An antibody Fv against a Streptomyces ATP-binding protein

The starting design was an antibody Fv that sat across a helix of the target, a Streptomyces ATP-binding protein or possibly one domain of it.

Target: MPSSPDTLTYSLTLPAKPTSSRIARVATRAALQGHGLEDMADAVVQVVGELIACACRFTPGGEMYVSLRYREGALRVVLYDGHRRHEHPRLVEACDARRRVALRVLGCVVRECDGEWGFGEAREPGGGTRMWAVVPWRGARGYAGVE

Starting heavy chain (HC) and light chain (LC): VH: QVQLVQSGAEVKKPGSSVKVSCKASGGGISDDQISWVRQAPGQGLEWMGWITLILGRLNYAQKFQGRVIITADESSNTAYMELNSLKSEDTAVYYCAKNDLLPRPGYYEGRPIYLEIWGQGTMVTVSS VL: DIVLTQTPLSLPVSLGDQASISCRSSQSFLRSNGNSLVHWYLQKPGQSPKLLIYKVSNRASGVPDRFSGSGSGTDFTLKISRVEAEDLGVYFCSQKGLGGRITFGAGTKLELK

The two are predicted to dock like this:
């Protein structure tokens, strides 16, 4: 029996490696199915994959924390990696430009779903980078072609 | 400043096809969604479909499914709309349109699809 | 597909009047605020349409503050607090429906009495 969509809250701690992408994508699809949100899976699984691929570029060999939460018609995906923000403004700007390019596909998927996304400094002690996407249920259904 | 410039007016016979081009300048087209919208004389706006080239994704309005082909070529920065089996009812001005997405430092907000930038329109007349 | 019903289809005004245009969506979507994706366009005679309001209430760049949008659920409204000559033309609402398909309303012609 699937749980209510509004009870979906899942998190994973994974090494920043390509094999973690497969694990996270399988787990994400299973969590969505278990909460009656399978029609979101194509979009959300792709978002998770793009976030992990980015983390692998910026924090190879580190750990990353992935969180999924569904509330009020939208799924929020958050990924924390260990990539500390640079102290120099020019280095920050260059690093952000590189990350923006790495997330081009994620941005297009989220836009097709009528969602929002972004990244910035993690608020936790010790720093790192927080990347996030909000994927509306209706937009994700549309992305999947579900009528 | 991003601009969309469309190919010139065309006169076509029923049963033929038309291919309208839409060239972007001041920005690329690969990661934008390009929509095609038409307007028959004295009538309202009718969405035909869109393409998102970087995702390899297309979506066509049901009315045009099977008759419309939307493509894009990144190297020429040009999108195309081809409409086959033309009828007199297809006489219209055809527009391409896209959003103008501006990134922000440390934050990149994906906006919902809206048609912010429009081409000048291409008149296609279908007559015997 | 979503049907957008605009009223009125023609709105005669005098310069300086307030104007109000309604857009009603045939459906509201469960689990989503999909109706927040209502946008407004103005097409002046002989021109391409131009975006005025996106996501119900946000003015596009360069749009004067006499234009405002509001609404929720299935009912949305565009208001012009004081009509000027450059505001004349046809106003269209649009909404993104299921499958990512876009629907336009039939248009409201704002014209002088």
């Amino acid at each position: 029996m699937p749980s209510s969509p509004d009870t979906l809250t899942y998190s994973l701690t994974l090494p920043a490696k390509p094999t973690s992408s497969r694990i996270a994508r399988v787990a994400t699809r299973a969590a969505l199915q278990g909460h009656g949100l399978e029609d979101m899976a194509d979009a959300v699984v792709q978002v998770v994959g793009e976030l992990i691929a980015c983390a692998c570029r910026f924090t190879p060999g580190g750990e990353m924390y992935v969180s999924l939460r569904y509330r009020e018609g939208a799924l929020r995906v958050v990924l924390y990696d260990g990539h500390r923000r640079h102290e120099h403004p020019r280095l920050v700007e260059a690093c952000d430009a590189r990350r923006r390019v790495a997330l081009r596909v994620l941005g297009c998927v989220v836009r097709e779903c009528d969602g929002e996304w972004g990244f910035g400094e993690a608020r936790e002690p010790g720093g790192g980078t927080r990347m996030w996407a909000v994927v509306p249920w209706r937009g994700a259904r549309g992305y999947a072609g579900v009528e | 400043q991003v601009q969309l410039v469309q190919s010139g007016a065309e006169v076509k016979k029923p049963g033929s096809s038309v291919k309208v081009s839409c060239k972007a300048s001041g920005g690329g087209i690969s990661d934008d969604q390009i929509s095609w919208v038409r307007q028959a004389p004295g009538q309202g706006l009718e969405w035909m479909g869109w393409i998102t080239l970087i995702l390899g994704r297309l979506n066509y309005a049901q009315k045009f499914q099977g008759r419309v082909i939307i493509t894009a070529d990144e190297s020429s920065n040009t999108a195309y709309m081809e409409l086959n089996s033309l009828k007199s009812e297809d006489t219209a001005v055809y527009y391409c349109a896209k959003n103008d997405l501006l990134p922000r430092p440390g934050y990149y907000e994906g906006r919902p699809i809206y048609l912010e930038i429009w081409g000048q329109g291409t008149m296609v007349t279908v007559s015997s | 597909d979503i049907v957008l019903t605009q009223t009125p289809l023609s709105l005669p005004v005098s310069l300086g009047d307030q104007a109000s245009i309604s857009c009603r969506s045939s459906q509201s979507f469960l689990r989503s605020n999909g109706n927040s994706l209502v946008h407004w366009y103005l097409q002046k005679p002989g021109q391409s349409p131009k975006l005025l309001i996106y996501k119900v209430s946000n003015r596009a760049s360069g749009v004067p503050d006499r234009f405002s949008g509001s609404g929720s659920g299935t009912d949305f409204t565009l208001k012009i607090s004081r009509v000027e000559a450059e505001d004349l033309g046809v106003y269209f609402c649009s909404q993104k429906g299921l499958g990512g398909r876009i629907t336009f309303g039939a248009g409201t012609k704002l014209e002088l009495k």

Numbering runs sequentially along each chain rather than by an antibody scheme. All structures and binding effects here were computed, with no experimental measurements.

HC CDR-H2 lay against the helix, covering target Val105, Cys108 and Val109 and pairing with Glu112. CDR-H1 and CDR-H3 reached target Arg100, Arg104 and Arg111, while the LC met target Asp114, Trp137 and Arg138. Each mutant was made from, and compared with, the best design so far, called the baseline.

1. HC Asp32Phe replaced a CDR-H1 aspartate that only grazed target Arg111. Predicted affinity fell sharply, and the model found no reliable placement for the Fv. So slight a contact does not explain this, though the ring may have crowded the loop or removed a useful negative charge.

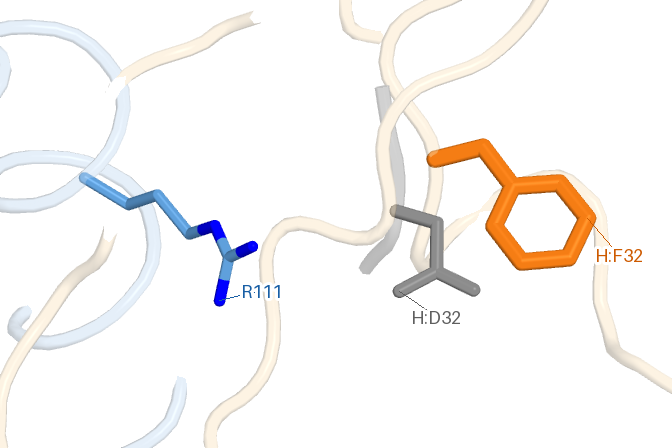
HC Asp32Phe by target Arg111, with the old side chain gray, the new one orange and target residues blue. Here and below, any dashes link polar atoms that lie close in one sampled model; the discussion ignores those that don't recur across predictions.

2. LC Ser32Asp changed a CDR-L1 serine resting against target Trp137 and Arg138. Predicted affinity held about level, so the baseline stayed. The aspartate formed a salt bridge with Arg138 but left Trp137, while HC Thr52 and Leu55 lost contact with target Glu112. The gain and losses may have cancelled.

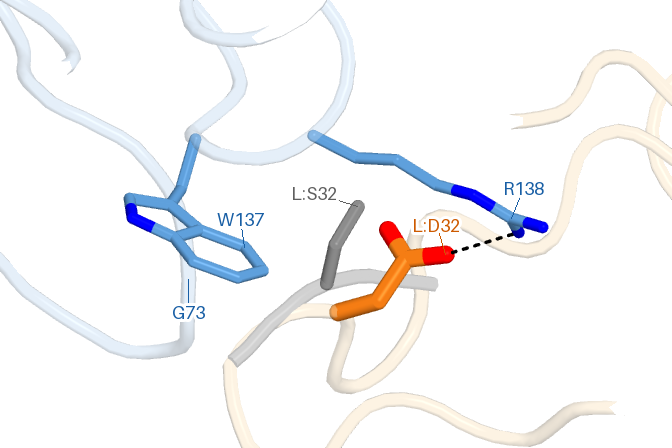
LC Ser32Asp with target Gly73, Trp137 and Arg138.

3. HC Ile54Glu put an acid where isoleucine had packed against target Arg104, Val105 and Cys108. By the model, this mutant was less likely to bind. Glutamate paired with Arg104 and still touched the others, but HC Thr52 and Leu55 again lost target Glu112. The salt bridge probably did not repay the cost of stripping water from a charge beside a nonpolar patch.

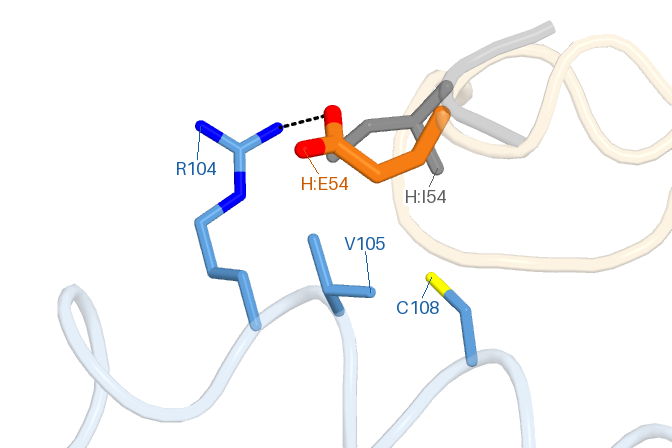
HC Ile54Glu with target Arg104, Val105 and Cys108.

4. HC Leu55His altered the neighboring leucine, which lay on target Cys108, Val109 and Glu112. A large fall in predicted affinity followed, with no dependable pose. A flat, polar imidazole was presumably a poor substitute for leucine on this largely hydrophobic surface.

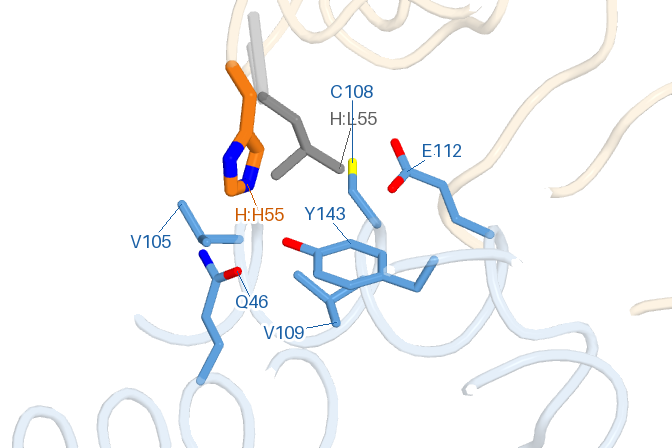
HC Leu55His with target Val105, Cys108, Val109 and Glu112 among the surrounding residues.

5. HC Arg57Lys/Ile113Val and LC Leu37Gln came together. HC Arg57 had packed on target Glu112 and Tyr143, with a salt bridge to the former and a hydrogen bond to the latter's backbone. HC Ile113 had touched target Arg111, and LC Leu37 target Asp114. The mutant was much less likely to bind, by the model, and could not be placed with confidence. Lysine keeps arginine's charge but not its broad hydrogen-bonding head, and the other swaps reduce nonpolar surface. Any of them could have been responsible.

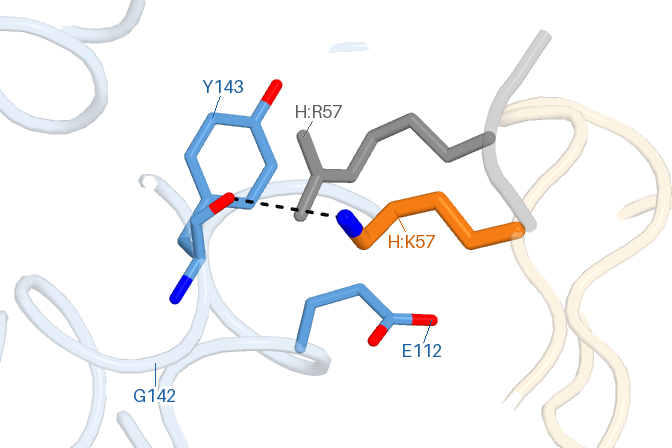
HC Arg57Lys with target Glu112, Gly142 and Tyr143.

6. HC Gln33Lys added a positive charge where glutamine had just brushed target Glu112. Predicted affinity fell steeply, and no convincing complex emerged. Although Glu112 offered an opposite charge, target Arg111 was next door and may have repelled the lysine.

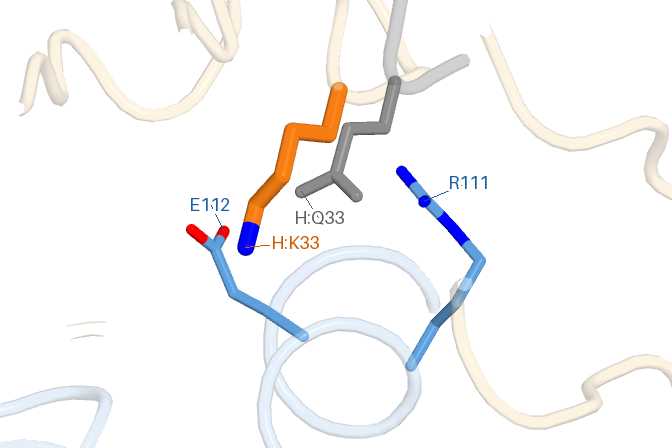
HC Gln33Lys with target Arg111 and Glu112.

7. LC Lys96Asp reversed a charge in CDR-L3. The lysine had a salt bridge with target Asp114 and a hydrogen bond to the backbone of Glu112, and its own backbone bonded to target Arg138. The model judged binding far less likely and gave no trustworthy pose. Aspartate probably turned attraction to Asp114 into repulsion, and it could not donate the bond to Glu112.

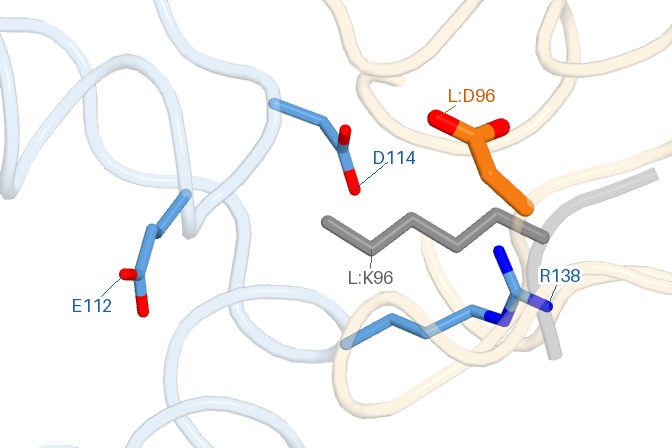
LC Lys96Asp, laid onto the earlier design's pose, with target Glu112, Asp114 and Arg138.

8. HC Arg57Trp, made alone, exchanged the arginine that held target Glu112 and Tyr143 for an aromatic ring. Predicted affinity fell a long way, leaving the pose uncertain. Tryptophan offers packing surface but no charge for Glu112, and its rigid bulk may not have fitted.

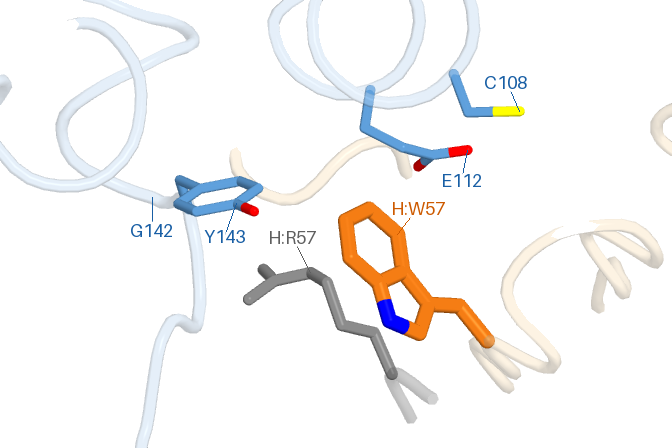
HC Arg57Trp with target Cys108, Glu112, Gly142 and Tyr143.

9. HC Gln33Phe/Asn99Asp/Glu109Gly changed residues that had made little useful contact. Gln33 had skimmed target Glu112, Asn99 had skimmed target Arg111, and Glu109 had sat near the like-charged target Glu116. Predicted affinity rose, and this mutant became the baseline. HC Phe33 packed on target Arg111 and Glu112, HC Asp99 formed a salt bridge with Arg111, and HC Gly109 bonded backbone to backbone with target Trp117. HC Gly106 gained a hydrogen bond to target Arg100, as did HC Tyr114 to target Arg111 and Asp114. HC Thr52 and Leu55 lost target Glu112, and LC Arg31 lost its bond to target Gly36. Fuller packing and better-matched charge plausibly helped, but no single swap could be credited.

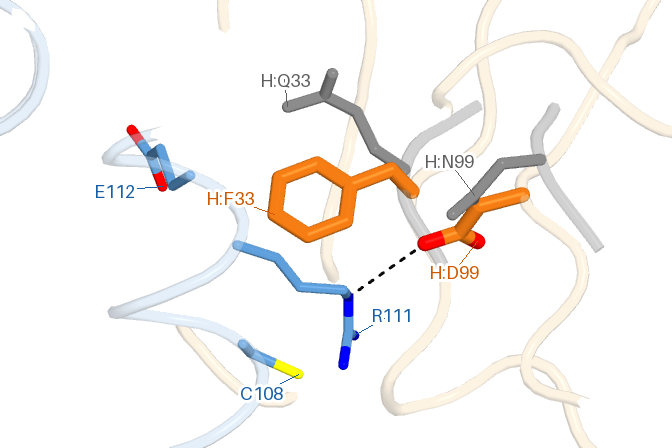
HC Gln33Phe/Asn99Asp with target Cys108, Arg111 and Glu112.

10. HC Thr52Val traded a hydroxyl for a methyl group on a threonine that by now hardly reached target Cys108. This mutant was more likely to bind, by the model, and was carried forward. Valine packed on Cys108, although HC Tyr108 lost contact with target Trp132. With the threonine's bond to target Glu112 already gone, a nonpolar group of similar shape probably suited the spot better.

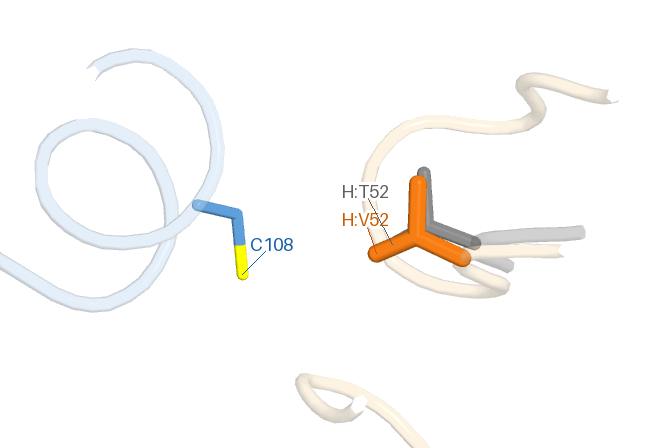
HC Thr52Val with target Cys108.

11. HC Ile54Val/Arg104Phe/Pro112Thr touched CDR-H2 and CDR-H3. HC Ile54 had covered target Arg104, Val105 and Cys108, HC Arg104 had no stable contact, and HC Pro112 had rested on target Asp114. Predicted affinity fell, and the swaps were dropped. The shorter valine kept only Cys108, the phenylalanine found no lasting partner, and the threonine added a hydrogen bond to Asp114. HC Asp31 also lost its salt bridge with target Arg104. Thinner coverage of the helix may have mattered, as may the loss of proline's stiffness.

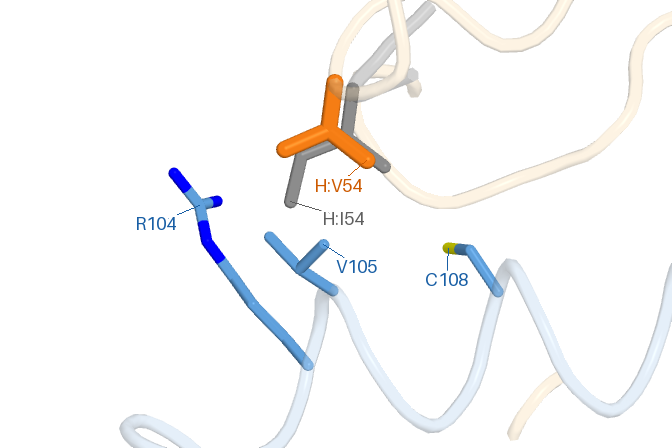
HC Ile54Val with target Arg104, Val105 and Cys108.

12. LC Gly100Asn added a side chain in CDR-L3, where glycine had scarcely met target Gly142. Up went predicted affinity, making this the new baseline. Asparagine hydrogen-bonded to the backbones of target Glu112 and Gly139 and packed against Gly139 and Gly142. Glycines leave their backbone accessible, so a small amide probably filled the gap while satisfying polar groups there.

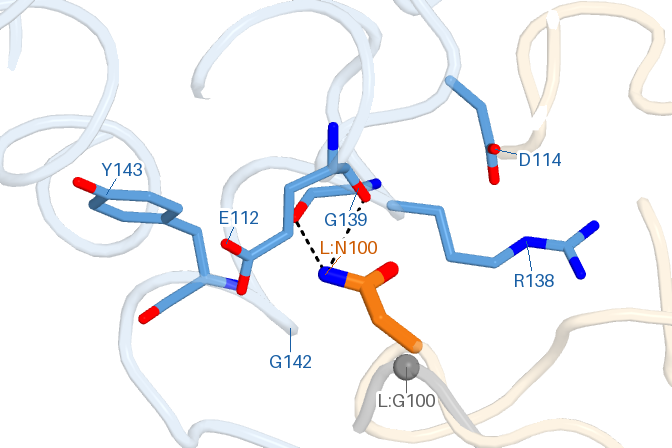
LC Gly100Asn with target Glu112, Gly139 and Gly142 among the surrounding residues.

13. HC Leu55Asn/Asp99Glu/Gly110Glu made one position polar, lengthened an acid and added another. Leu55 had packed on target Val105, Cys108 and Val109, Asp99 had paired with target Arg111, and Gly110 had lain loosely by target Gly115, Glu116 and Trp117. By the model, binding became much less likely. The pose shifted: HC Asn55 barely reached the helix, and HC Glu110 took over target Arg111 from position 99. HC Ile54 left target Cys108 and HC Arg57 stopped packing on target Glu112, despite new contacts with target Arg104 and Asp114. Losing the leucine was a plausible cause, as in mutant 4, but was not isolated.

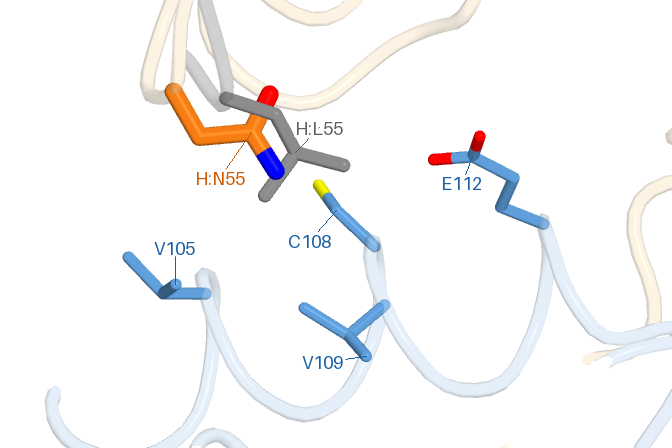
HC Leu55Asn with target Val105, Cys108, Val109 and Glu112.

14. HC Asp99Ser removed the charge that paired with target Arg111. Predicted affinity was essentially unchanged, and the baseline kept its aspartate. Serine hydrogen-bonded to the same arginine, suggesting that a short polar partner sufficed and that the salt bridge alone had not driven the gain in mutant 9.

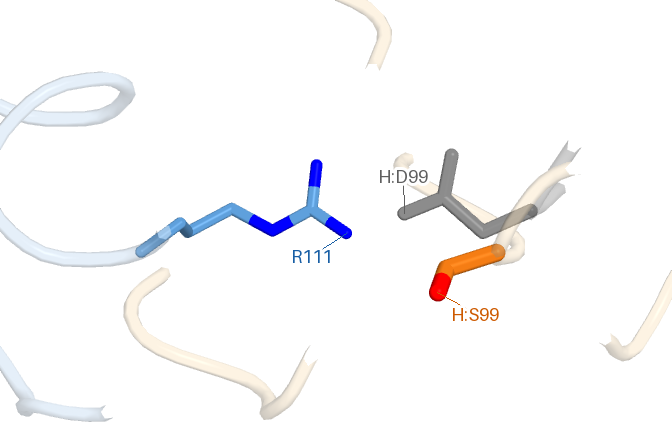
HC Asp99Ser with target Arg111.

15. HC Arg57Leu put a nonpolar side chain in place of the arginine bonded to target Glu112 and Tyr143. The result was a large fall in predicted affinity. Leucine packed on target Tyr143 and Ala144 but made neither polar bond, and HC Ile113 lost target Arg111. New backbone-directed bonds, from HC Tyr114 to target Arg111 and LC Asn100 to target Gly142, did not compensate. As with tryptophan, packing apparently could not replace arginine's charge and hydrogen bonding.

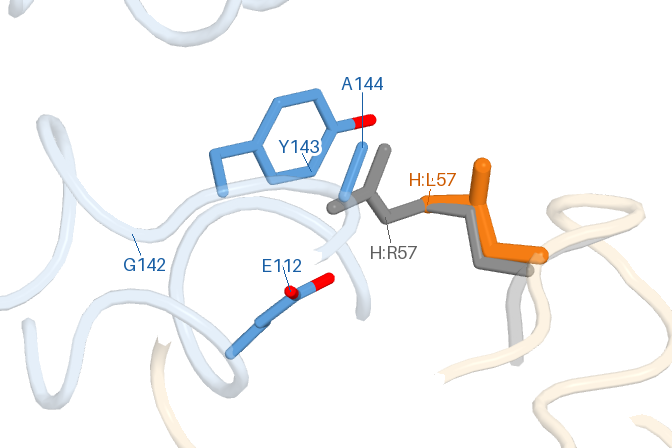
HC Arg57Leu with target Glu112, Gly142, Tyr143 and Ala144.

The best design overall was mutant 12, carrying HC Gln33Phe/Thr52Val/Asn99Asp/Glu109Gly and LC Gly100Asn. Its predicted affinity was far above the start's, and its interface was modelled with confidence.

Final sequence: VH: QVQLVQSGAEVKKPGSSVKVSCKASGGGISDDFISWVRQAPGQGLEWMGWIVLILGRLNYAQKFQGRVIITADESSNTAYMELNSLKSEDTAVYYCAKDDLLPRPGYYGGRPIYLEIWGQGTMVTVSS VL: DIVLTQTPLSLPVSLGDQASISCRSSQSFLRSNGNSLVHWYLQKPGQSPKLLIYKVSNRASGVPDRFSGSGSGTDFTLKISRVEAEDLGVYFCSQKGLGNRITFGAGTKLELK

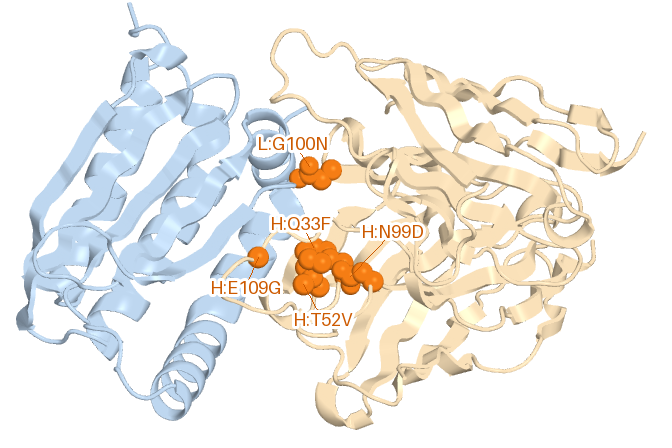
The whole final complex, with the target pale blue, the binder pale orange and side chains that differ from the start as orange spheres.

The predictions favored nonpolar cover for target Val105, Cys108 and Val109, supplied by HC Val52, Ile54 and Leu55. They favored positive partners for target Glu112 and Asp114, namely HC Arg57 and LC Lys96, and a small amide at LC 100 to reach the target backbone. Target Arg111 was suited by a short polar residue at HC 99, either aspartate or serine. HC Phe33 beside that arginine and HC Gly109 against the strand at target Trp117 were favored too, though only tested as part of a group.

The predictions argued against polar or charged residues on the hydrophobic patch, replacing HC Arg57, an acid at LC 96, phenylalanine at HC 32 and lysine at HC 33. Extra salt bridges to target Arg104 or Arg138 brought no modelled gain. This target appeared to reward keeping its charged partners in place and filling loose contacts with side chains that matched the local surface.